The site on the Actinoplanes immunity protein Imm1 poses a mixed chemical problem. Its strands expose greasy side chains among threonines and glutamates, and the adjoining loops carry aromatic rings and charges of both signs. A binder, here a nanobody, has to cover such a surface while compensating for the water it strips from polar groups.

Target sequence: MRGDSHYSRDHQLGAAMGAWAASRDSPIQTELDGPLDGDELQHIWMLTISGDHLEAVVTLFRGARAEVTVVWFSAKEDGVYTGRGTGLTPGRLTEMLEGIAVMERGGAAPAWLRPVAES

Starting nanobody sequence: QLQLVESGGGLVQAGGSMRLSCAASGTGFIFVMGWHRQAPGKQRELVARIGDRRSEYDDSVKGRFTISRDNTKNTVYLQMNSLKVEDTAVYYCAATNVDPNADDATQEYWGQGTQVTVSS

Predicted starting complex, target first:
Amino acid sequence: MRGDSHYSRDHQLGAAMGAWAASRDSPIQTELDGPLDGDELQHIWMLTISGDHLEAVVTLFRGARAEVTVVWFSAKEDGVYTGRGTGLTPGRLTEMLEGIAVMERGGAAPAWLRPVAES
Amino acid sequence: QLQLVESGGGLVQAGGSMRLSCAASGTGFIFVMGWHRQAPGKQRELVARIGDRRSEYDDSVKGRFTISRDNTKNTVYLQMNSLKVEDTAVYYCAATNVDPNADDATQEYWGQGTQVTVSS
């Protein structure tokens, strides 16, 4: 039986995330959990990213969407940032992942990452 | 949902040591854990925070306190050495949890607090 038409995009997103994770160099280290096979599960992959200045988790969900959490470790600011992607393509997902790497290297946080309110 | 339970607080002489523990139970992925403290008449302040590989400390406790984490038990520890009277406070465990099945996937949770009293 051919699978549902949307399984192809979610599979492509998982493959793109895995390829990005596999190509990381020091100081960025990654750990990838997935793919999950059960239809009752809401997420299909979880990627943990660790660098010298940040730690992040990216969760891919069924339906071409992702949620991202980043903790930036600094002497002045210990902030948690979150962001979401919907209608993702492999290219957009890779762009989001590269944005996290840019933050680790000292660049600005991408506009799609927002601080979590403390209240 | 996540629940945090602190233990290990109590009375200790200045110069002594104490270890706090905080066990987390519930659903989701516990991303960052940490300890805050609140002394009488003061605002709650961060003491230490630990992610997967990094830890950060308030300057007042660097070299004296060590945060560590056991992910198999979802437990964070605070080893407090060379305790001073000014370390007297209620210590609160905090965790940032990512639950992909919740409406708001990222949530911060707090324990009820454990009293640490350092006497001379």

Every structure and every effect on binding described here is computed, with none measured. Residues are numbered sequentially along each chain, without an antibody numbering scheme. All substitutions are in the nanobody, and each mutant is built from and ranked against the reference, meaning the best design so far.

Q: Is R53->G + E56->D predicted to hold the target more firmly than the starting reference does?

A: No, less firmly. In the reference, R53 of CDR2 hydrogen-bonds to target Q29, lies against Q29 and S50, and makes a backbone hydrogen bond to target E55. Binder E56 rests on target F73. The mutant cannot be placed reliably on the target. Losing the arginine side chain is a plausible cause, but the two substitutions are not separated here.

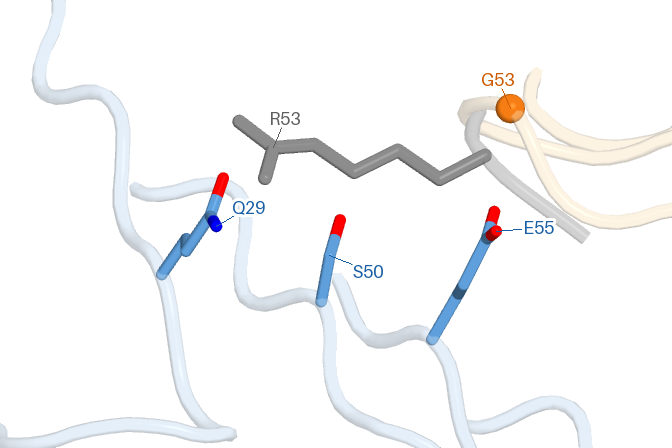
R53->G is laid onto the reference pose near target Q29, S50 and E55, with the old side chain gray, the new one orange and target residues blue. Throughout, dashed lines are the polar contacts of just the one model drawn; some don't hold up in repeat predictions, and the text doesn't count them.

Q: Is the G51->K mutant a weaker or stronger partner for the target?

A: Weaker, the prediction suggests. Binder G51 in CDR2 only grazes target E55 and F73. Lysine might seem a natural match for that glutamate, but no dependable pose emerges. There may be too little room for a long side chain.

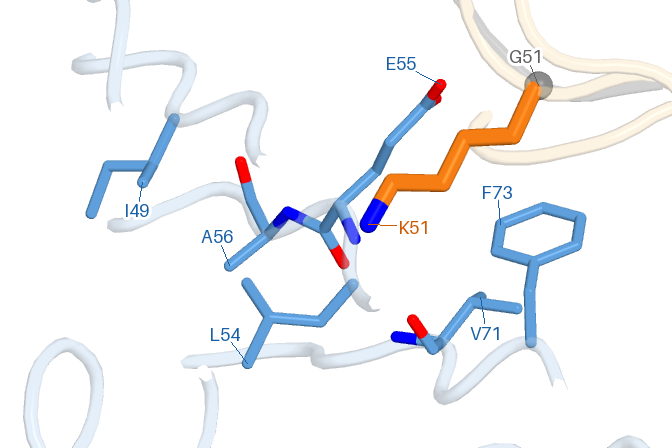
G51->K is overlaid on the reference pose beside target E55, V71 and F73.

Q: Is the R54->Q mutant a stronger binder?

A: No, it is predicted to bind about as well, and the reference stays. R54 in CDR2 hydrogen-bonds to the backbone of target D52 and leans on target H53 and F73. Glutamine bonds instead to the backbone of target G51 and touches target D52, E55 and F73, while binder E56 comes near the like charge of target D78. Both residues keep a backbone hydrogen bond to target E55, which may help explain the tolerance.

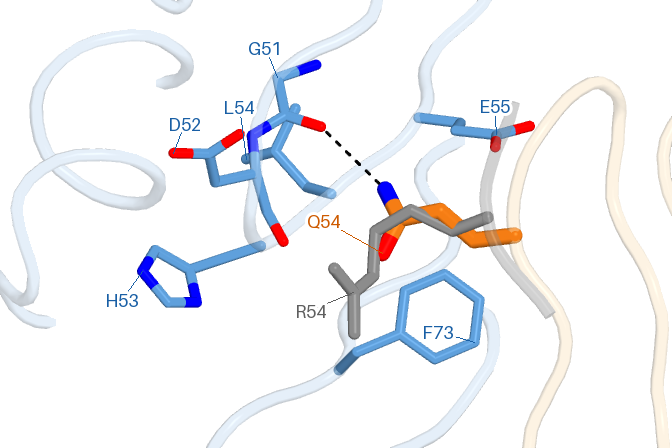
R54->Q is shown with target G51, D52, H53, E55 and F73.

Q: Is the F31->D mutant a poorer binder than the reference?

A: Yes, a poorer one by prediction. The ring of F31 in CDR1 spreads across target E55, A56, V57, T69 and V71, all in strands. With aspartate, the binding mode becomes uncertain. A small charged group is probably a poor cover for this largely nonpolar patch, especially beside a glutamate.

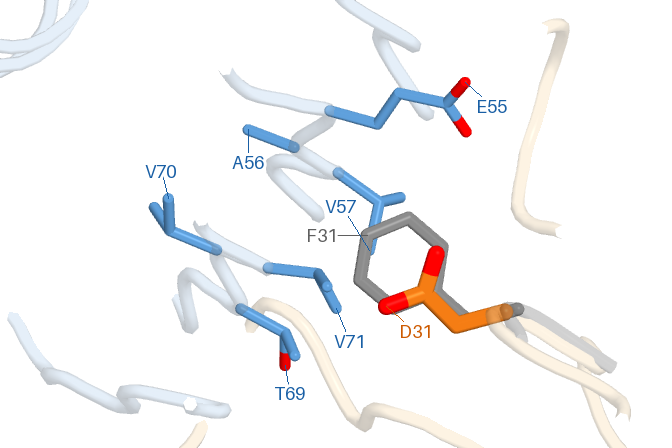
F31->D is superimposed on the reference pose over target E55, A56, V57, T69 and V71.

Q: Would you expect G51->D to leave the target more firmly bound?

A: No, the modelled binding is less firm. Glycine's light contact with target E55 and F73 gives way to a complex with no trustworthy pose. Repulsion from E55 could contribute, but lysine also loses here. Crowding, or a need for glycine's unusual backbone freedom, would fit both results.

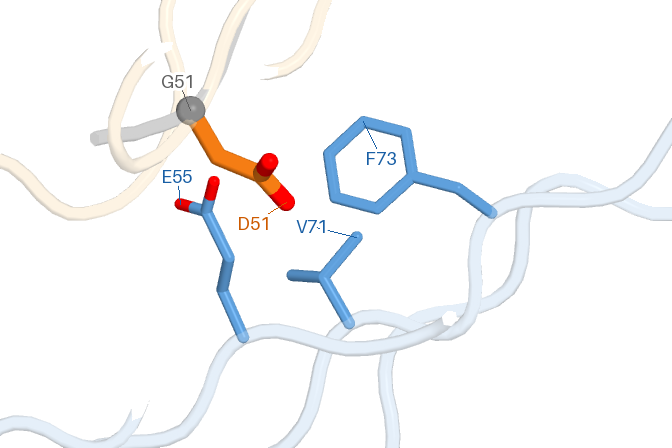
G51->D is laid onto the reference pose next to target E55, V71 and F73.

Q: Does F29->L make a weaker or stronger partner?

A: Apparently neither, as computed, so F29 stays. This CDR1 position rests against target M46 with either side chain. The contact seems to have no particular need for an aromatic ring.

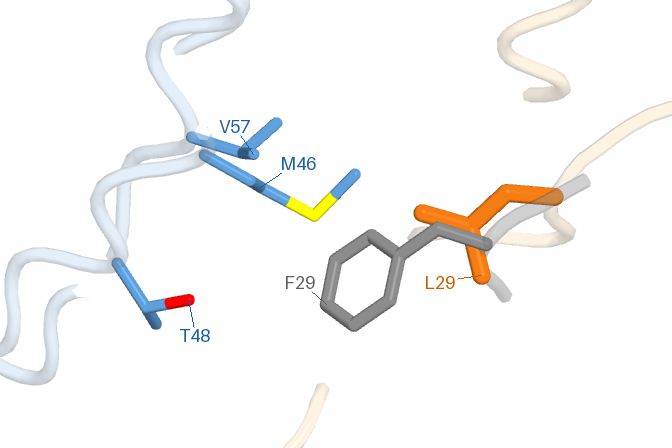
F29->L appears beside target M46, T48 and V57.

Q: Is the V98->I mutant a stronger binder?

A: Yes, it is predicted to be far stronger, and it becomes the reference. V98 in CDR3 scarcely reaches target V57 and T69, whereas isoleucine settles against V57. One extra carbon probably fills a gap over the strands, burying nonpolar surface while keeping valine's branched shape.

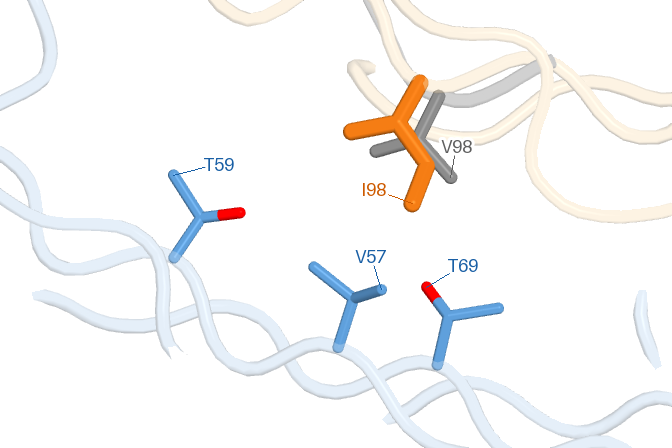
V98->I is shown against target V57, T59 and T69.

Q: Is the G51->W mutant a poorer binder than this new reference?

A: Yes, far poorer in the prediction. Where glycine brushes target E55 and F73, the bulkiest side chain leaves the nanobody without a reliable placement. Positive, negative and aromatic replacements all lose, which suggests that the position needs glycine's small size or flexibility.

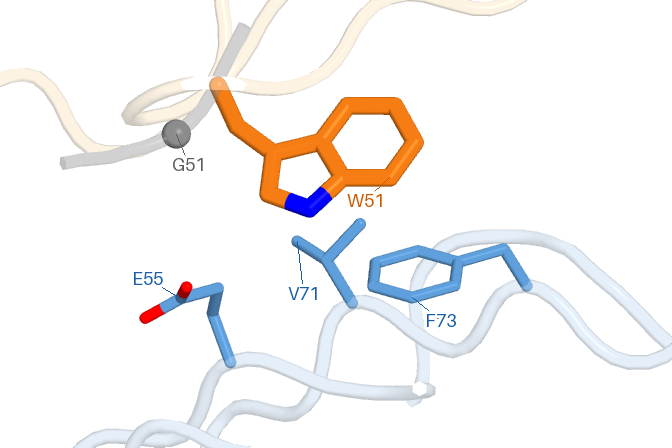
G51->W is drawn with target E55, V71 and F73.

Q: Do you think D99->N leaves the target bound more firmly than the reference does?

A: No, just as firmly by computation, and it is not kept. Neither residue at this CDR3 position makes a lasting target contact, so removing the charge probably matters little. Neighbouring binder P100 picks up a contact with target M46, without evident benefit.

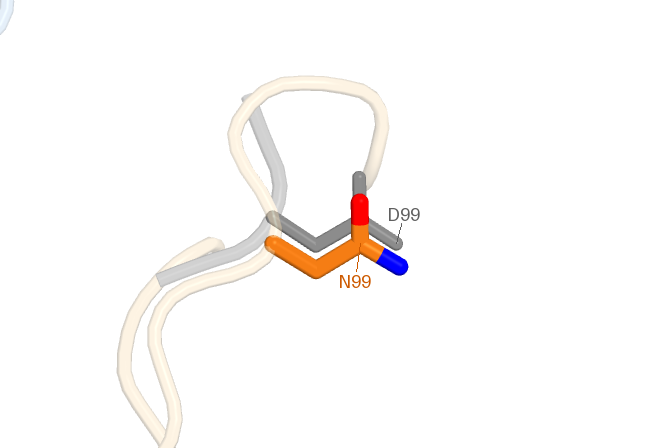
D99->N is shown with no target residue close enough to draw.

Q: Is the S55->R mutant a weaker or stronger partner?

A: Much weaker, it appears from the prediction. Binder S55 in CDR2 only skims target F73, and the arginine mutant has no well-defined pose. That faint contact does not explain so large a loss, though a long charged side chain might disturb the loop's fit.

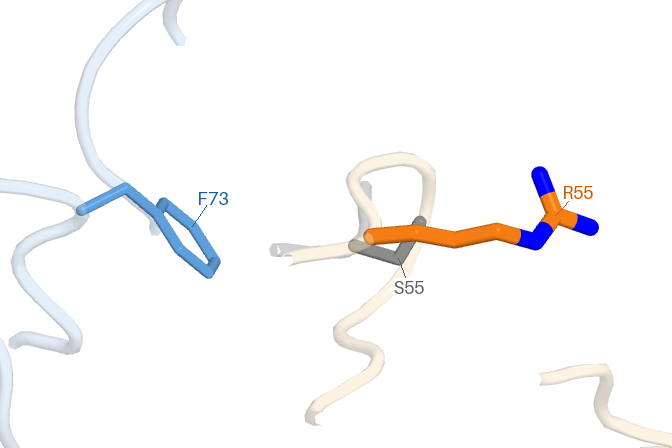
S55->R is pictured near target F73.

Q: Is the S55->T + E108->I mutant a stronger binder?

A: Yes, stronger as modelled, and both substitutions enter the reference. T55 skims target F73 just as serine does. In CDR3, E108 touches target V116, while I108 also reaches target D78 and V80 and makes a backbone hydrogen bond to target S119. Isoleucine plausibly suits two valines and an aspartate better than glutamate does, but neither substitution is tested alone.

Elsewhere, binder V32 meets target F73, and binder R49 gains hydrogen bonds to the backbone of target F73 and E77. Binder F31 loses a contact with target V70, and binder R54 loses a hydrogen bond to the target G51 backbone and a salt bridge with target D52.

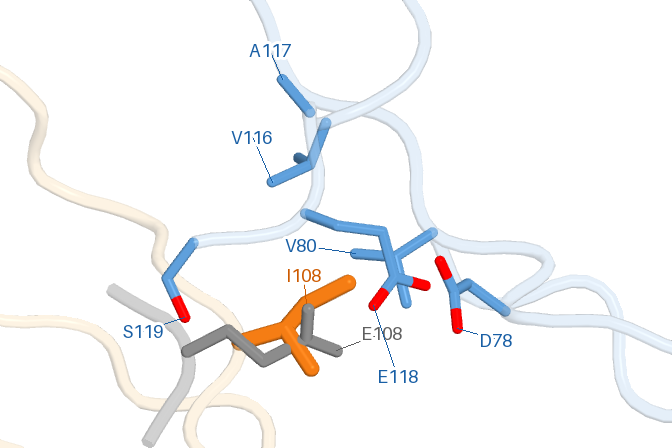
E108->I is shown among target D78, V80, V116 and S119.

Q: Is the A105->V mutant a poorer binder than the reference?

A: No, it is predicted to be a better one, and it is carried forward. A105 in CDR3 hardly reaches target E67, whereas valine lies against it, and binder P100 gains contact with target T59. Even glutamate has a hydrocarbon stem, which may offer the extra methyl groups a surface to cover.

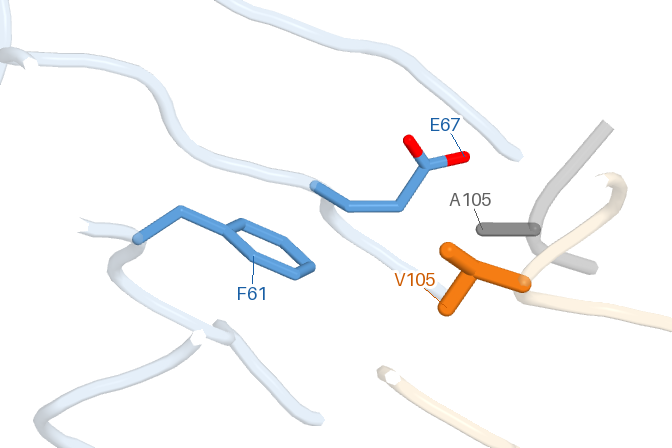
A105->V appears with target F61 and E67.

Q: Would you expect D52->R to leave the target more firmly bound?

A: No, the computed binding is far less firm. Binder D52 in CDR2 sits near the like charge of target E31. Arginine turns that into a salt bridge, touches target T48 and keeps the backbone hydrogen bond to target E55. Binder R53 also pairs with target E31, and binder R49 pairs with target D78 and touches target V71.

However, binder V32 leaves target F73, and framework L46 of the binder loses both its packing and its backbone-to-backbone hydrogen bond with target K76. Perhaps the nanobody shifts to accommodate arginine, at a cost the new salt bridges cannot repay.

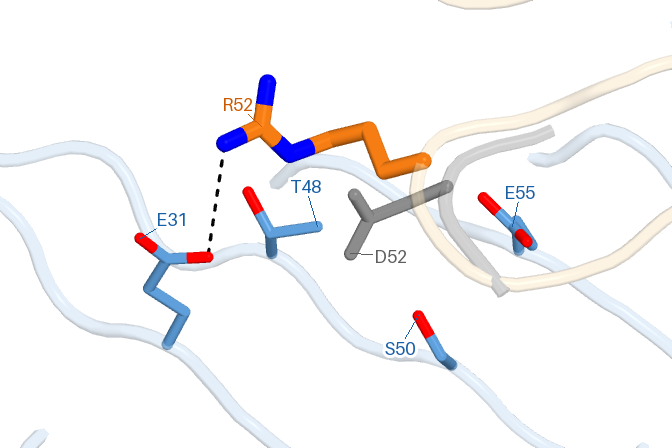
Binder D52->R is shown with target E31, T48, S50 and E55.

Q: Does R53->G + N101->G make a weaker or stronger partner?

A: A much weaker one, according to the prediction. R53 gives up its hydrogen bonds to target Q29 and E55 and its packing against Q29 and S50, while N101 in CDR3 gives up a glancing contact with target Q42. Neither glycine engages the target consistently, and binder V32 and L46 lose their hold on target F73 and K76. Both mutants containing R53->G lose, which casts suspicion on that substitution without isolating it.

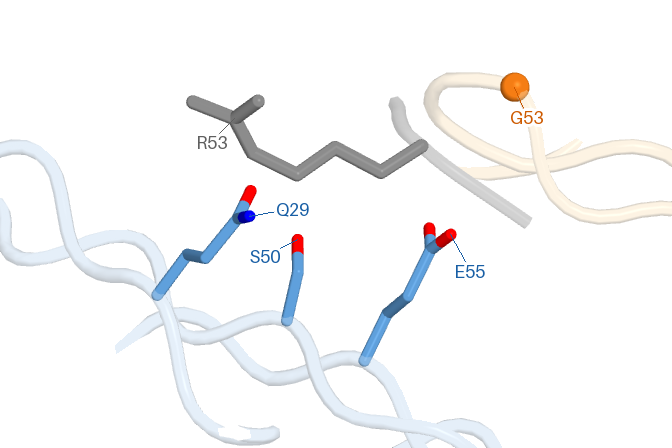
R53->G is drawn beside target Q29, S50 and E55.

Q: Is the R49->A mutant a stronger binder?

A: No, it is predicted to be far weaker. R49 in CDR2 hydrogen-bonds to the backbone of target F73, A75, E77 and D78 and lies against F73. Alanine keeps only the packing, and the contacts of binder V32 and L46 with this same target loop disappear. Arginine can donate several hydrogen bonds at once, so it probably anchors the loop.

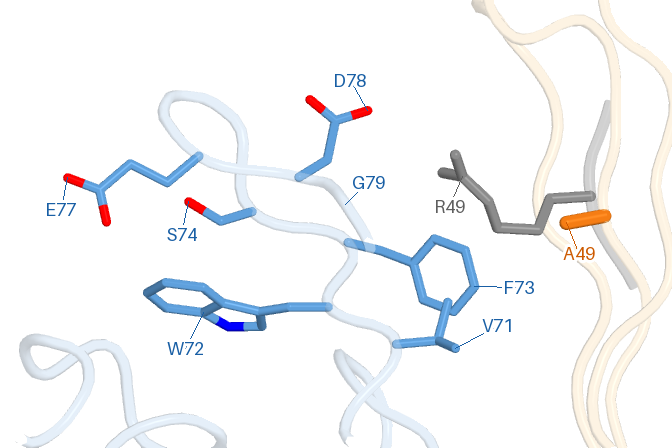
R49->A is shown alongside target W72, F73, E77 and D78.

Q: Is the D52->Q mutant a poorer binder than the reference?

A: No, it is a better binder by prediction and becomes the reference. Glutamine removes the like-charge pairing with target E31, rests on target T48 and preserves the backbone hydrogen bond to target E55. Binder R49 adds a bond to the backbone of target W72. A neutral side chain seems to relieve the repulsion without the disruption seen with arginine.

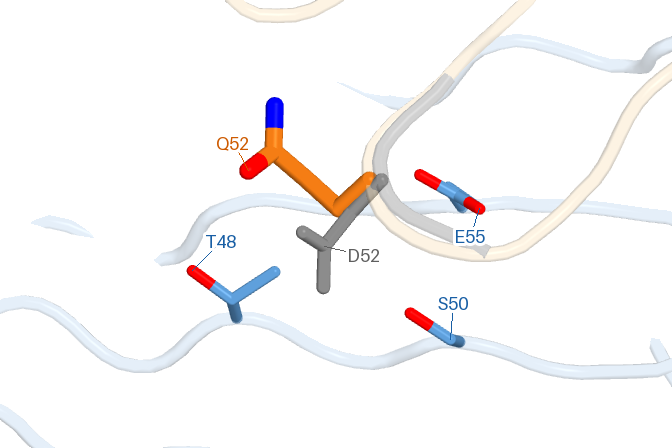
Binder D52->Q is pictured with target T48, S50 and E55.

Q: Do you think I98->S leaves the target bound more firmly than the reference does?

A: No, far less firmly in the model. I98 covers target V57 and T69, while serine makes no persistent contact. Binder R49 gains a salt bridge with target D78, but binder R44 loses one with target E118, and binder L46 parts from target K76. Together with the valine comparison, this suggests that position 98 needs enough nonpolar bulk to reach the strands.

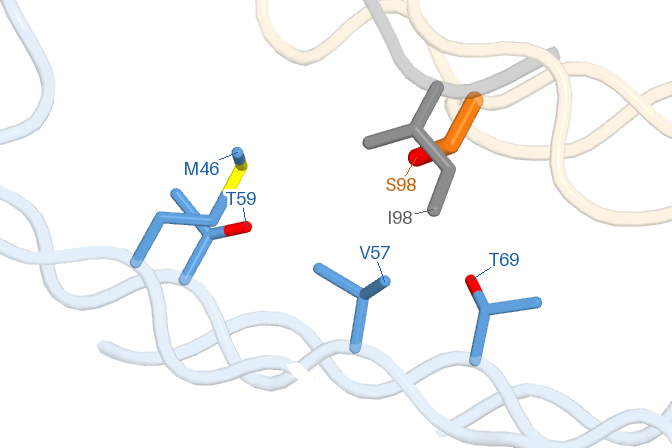
I98->S is shown over target M46, V57, T59 and T69.

The best design of the series carries D52->Q + S55->T + V98->I + A105->V + E108->I. It is predicted to bind far better than the start, and its interface is modelled with confidence.

Final nanobody sequence: QLQLVESGGGLVQAGGSMRLSCAASGTGFIFVMGWHRQAPGKQRELVARIGQRRTEYDDSVKGRFTISRDNTKNTVYLQMNSLKVEDTAVYYCAATNIDPNADDVTQIYWGQGTQVTVSS

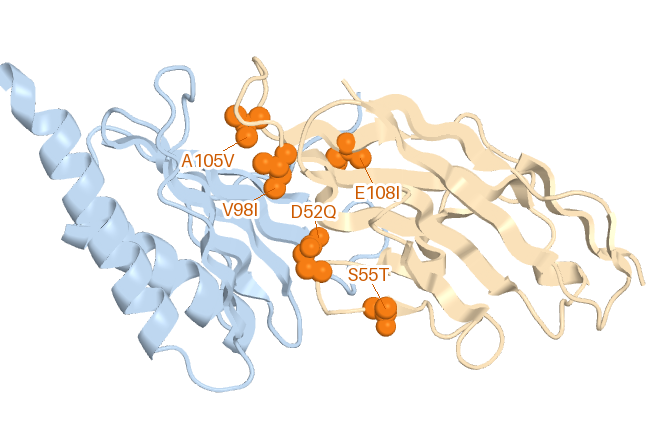
The whole final complex shows the target in pale blue and the nanobody in pale orange, with side chains that differ from the start as orange spheres.

Against this target, the predictions favor nonpolar cover for the exposed strands. Binder F31 supplies an aromatic ring over target V57, T69 and V71, and binder I98 a branched chain long enough to reach target V57. Binder V105 extends the cover to target E67. Binder I108 meets target V80 and V116, although its benefit is seen only together with T55.

The predictions also favor hydrogen bonds around that patch: arginine at binder 49 for the backbone of target W72 to D78, probably arginine at binder 53 for target Q29, and backbone bonds from binder 52 to 54 to target E55. Neutral glutamine is preferred at binder 52, and glycine at binder 51. Binder positions 29, 54 and 99 each tolerate the one replacement tried.

The binder changes to avoid, as modelled, are charged or bulky side chains at 51, arginine at 52 or 55, small polar residues at 31 or 98, and trimming away R49. Positive charge is no sure route to stronger predicted binding at this acidic site, even when it forms new salt bridges.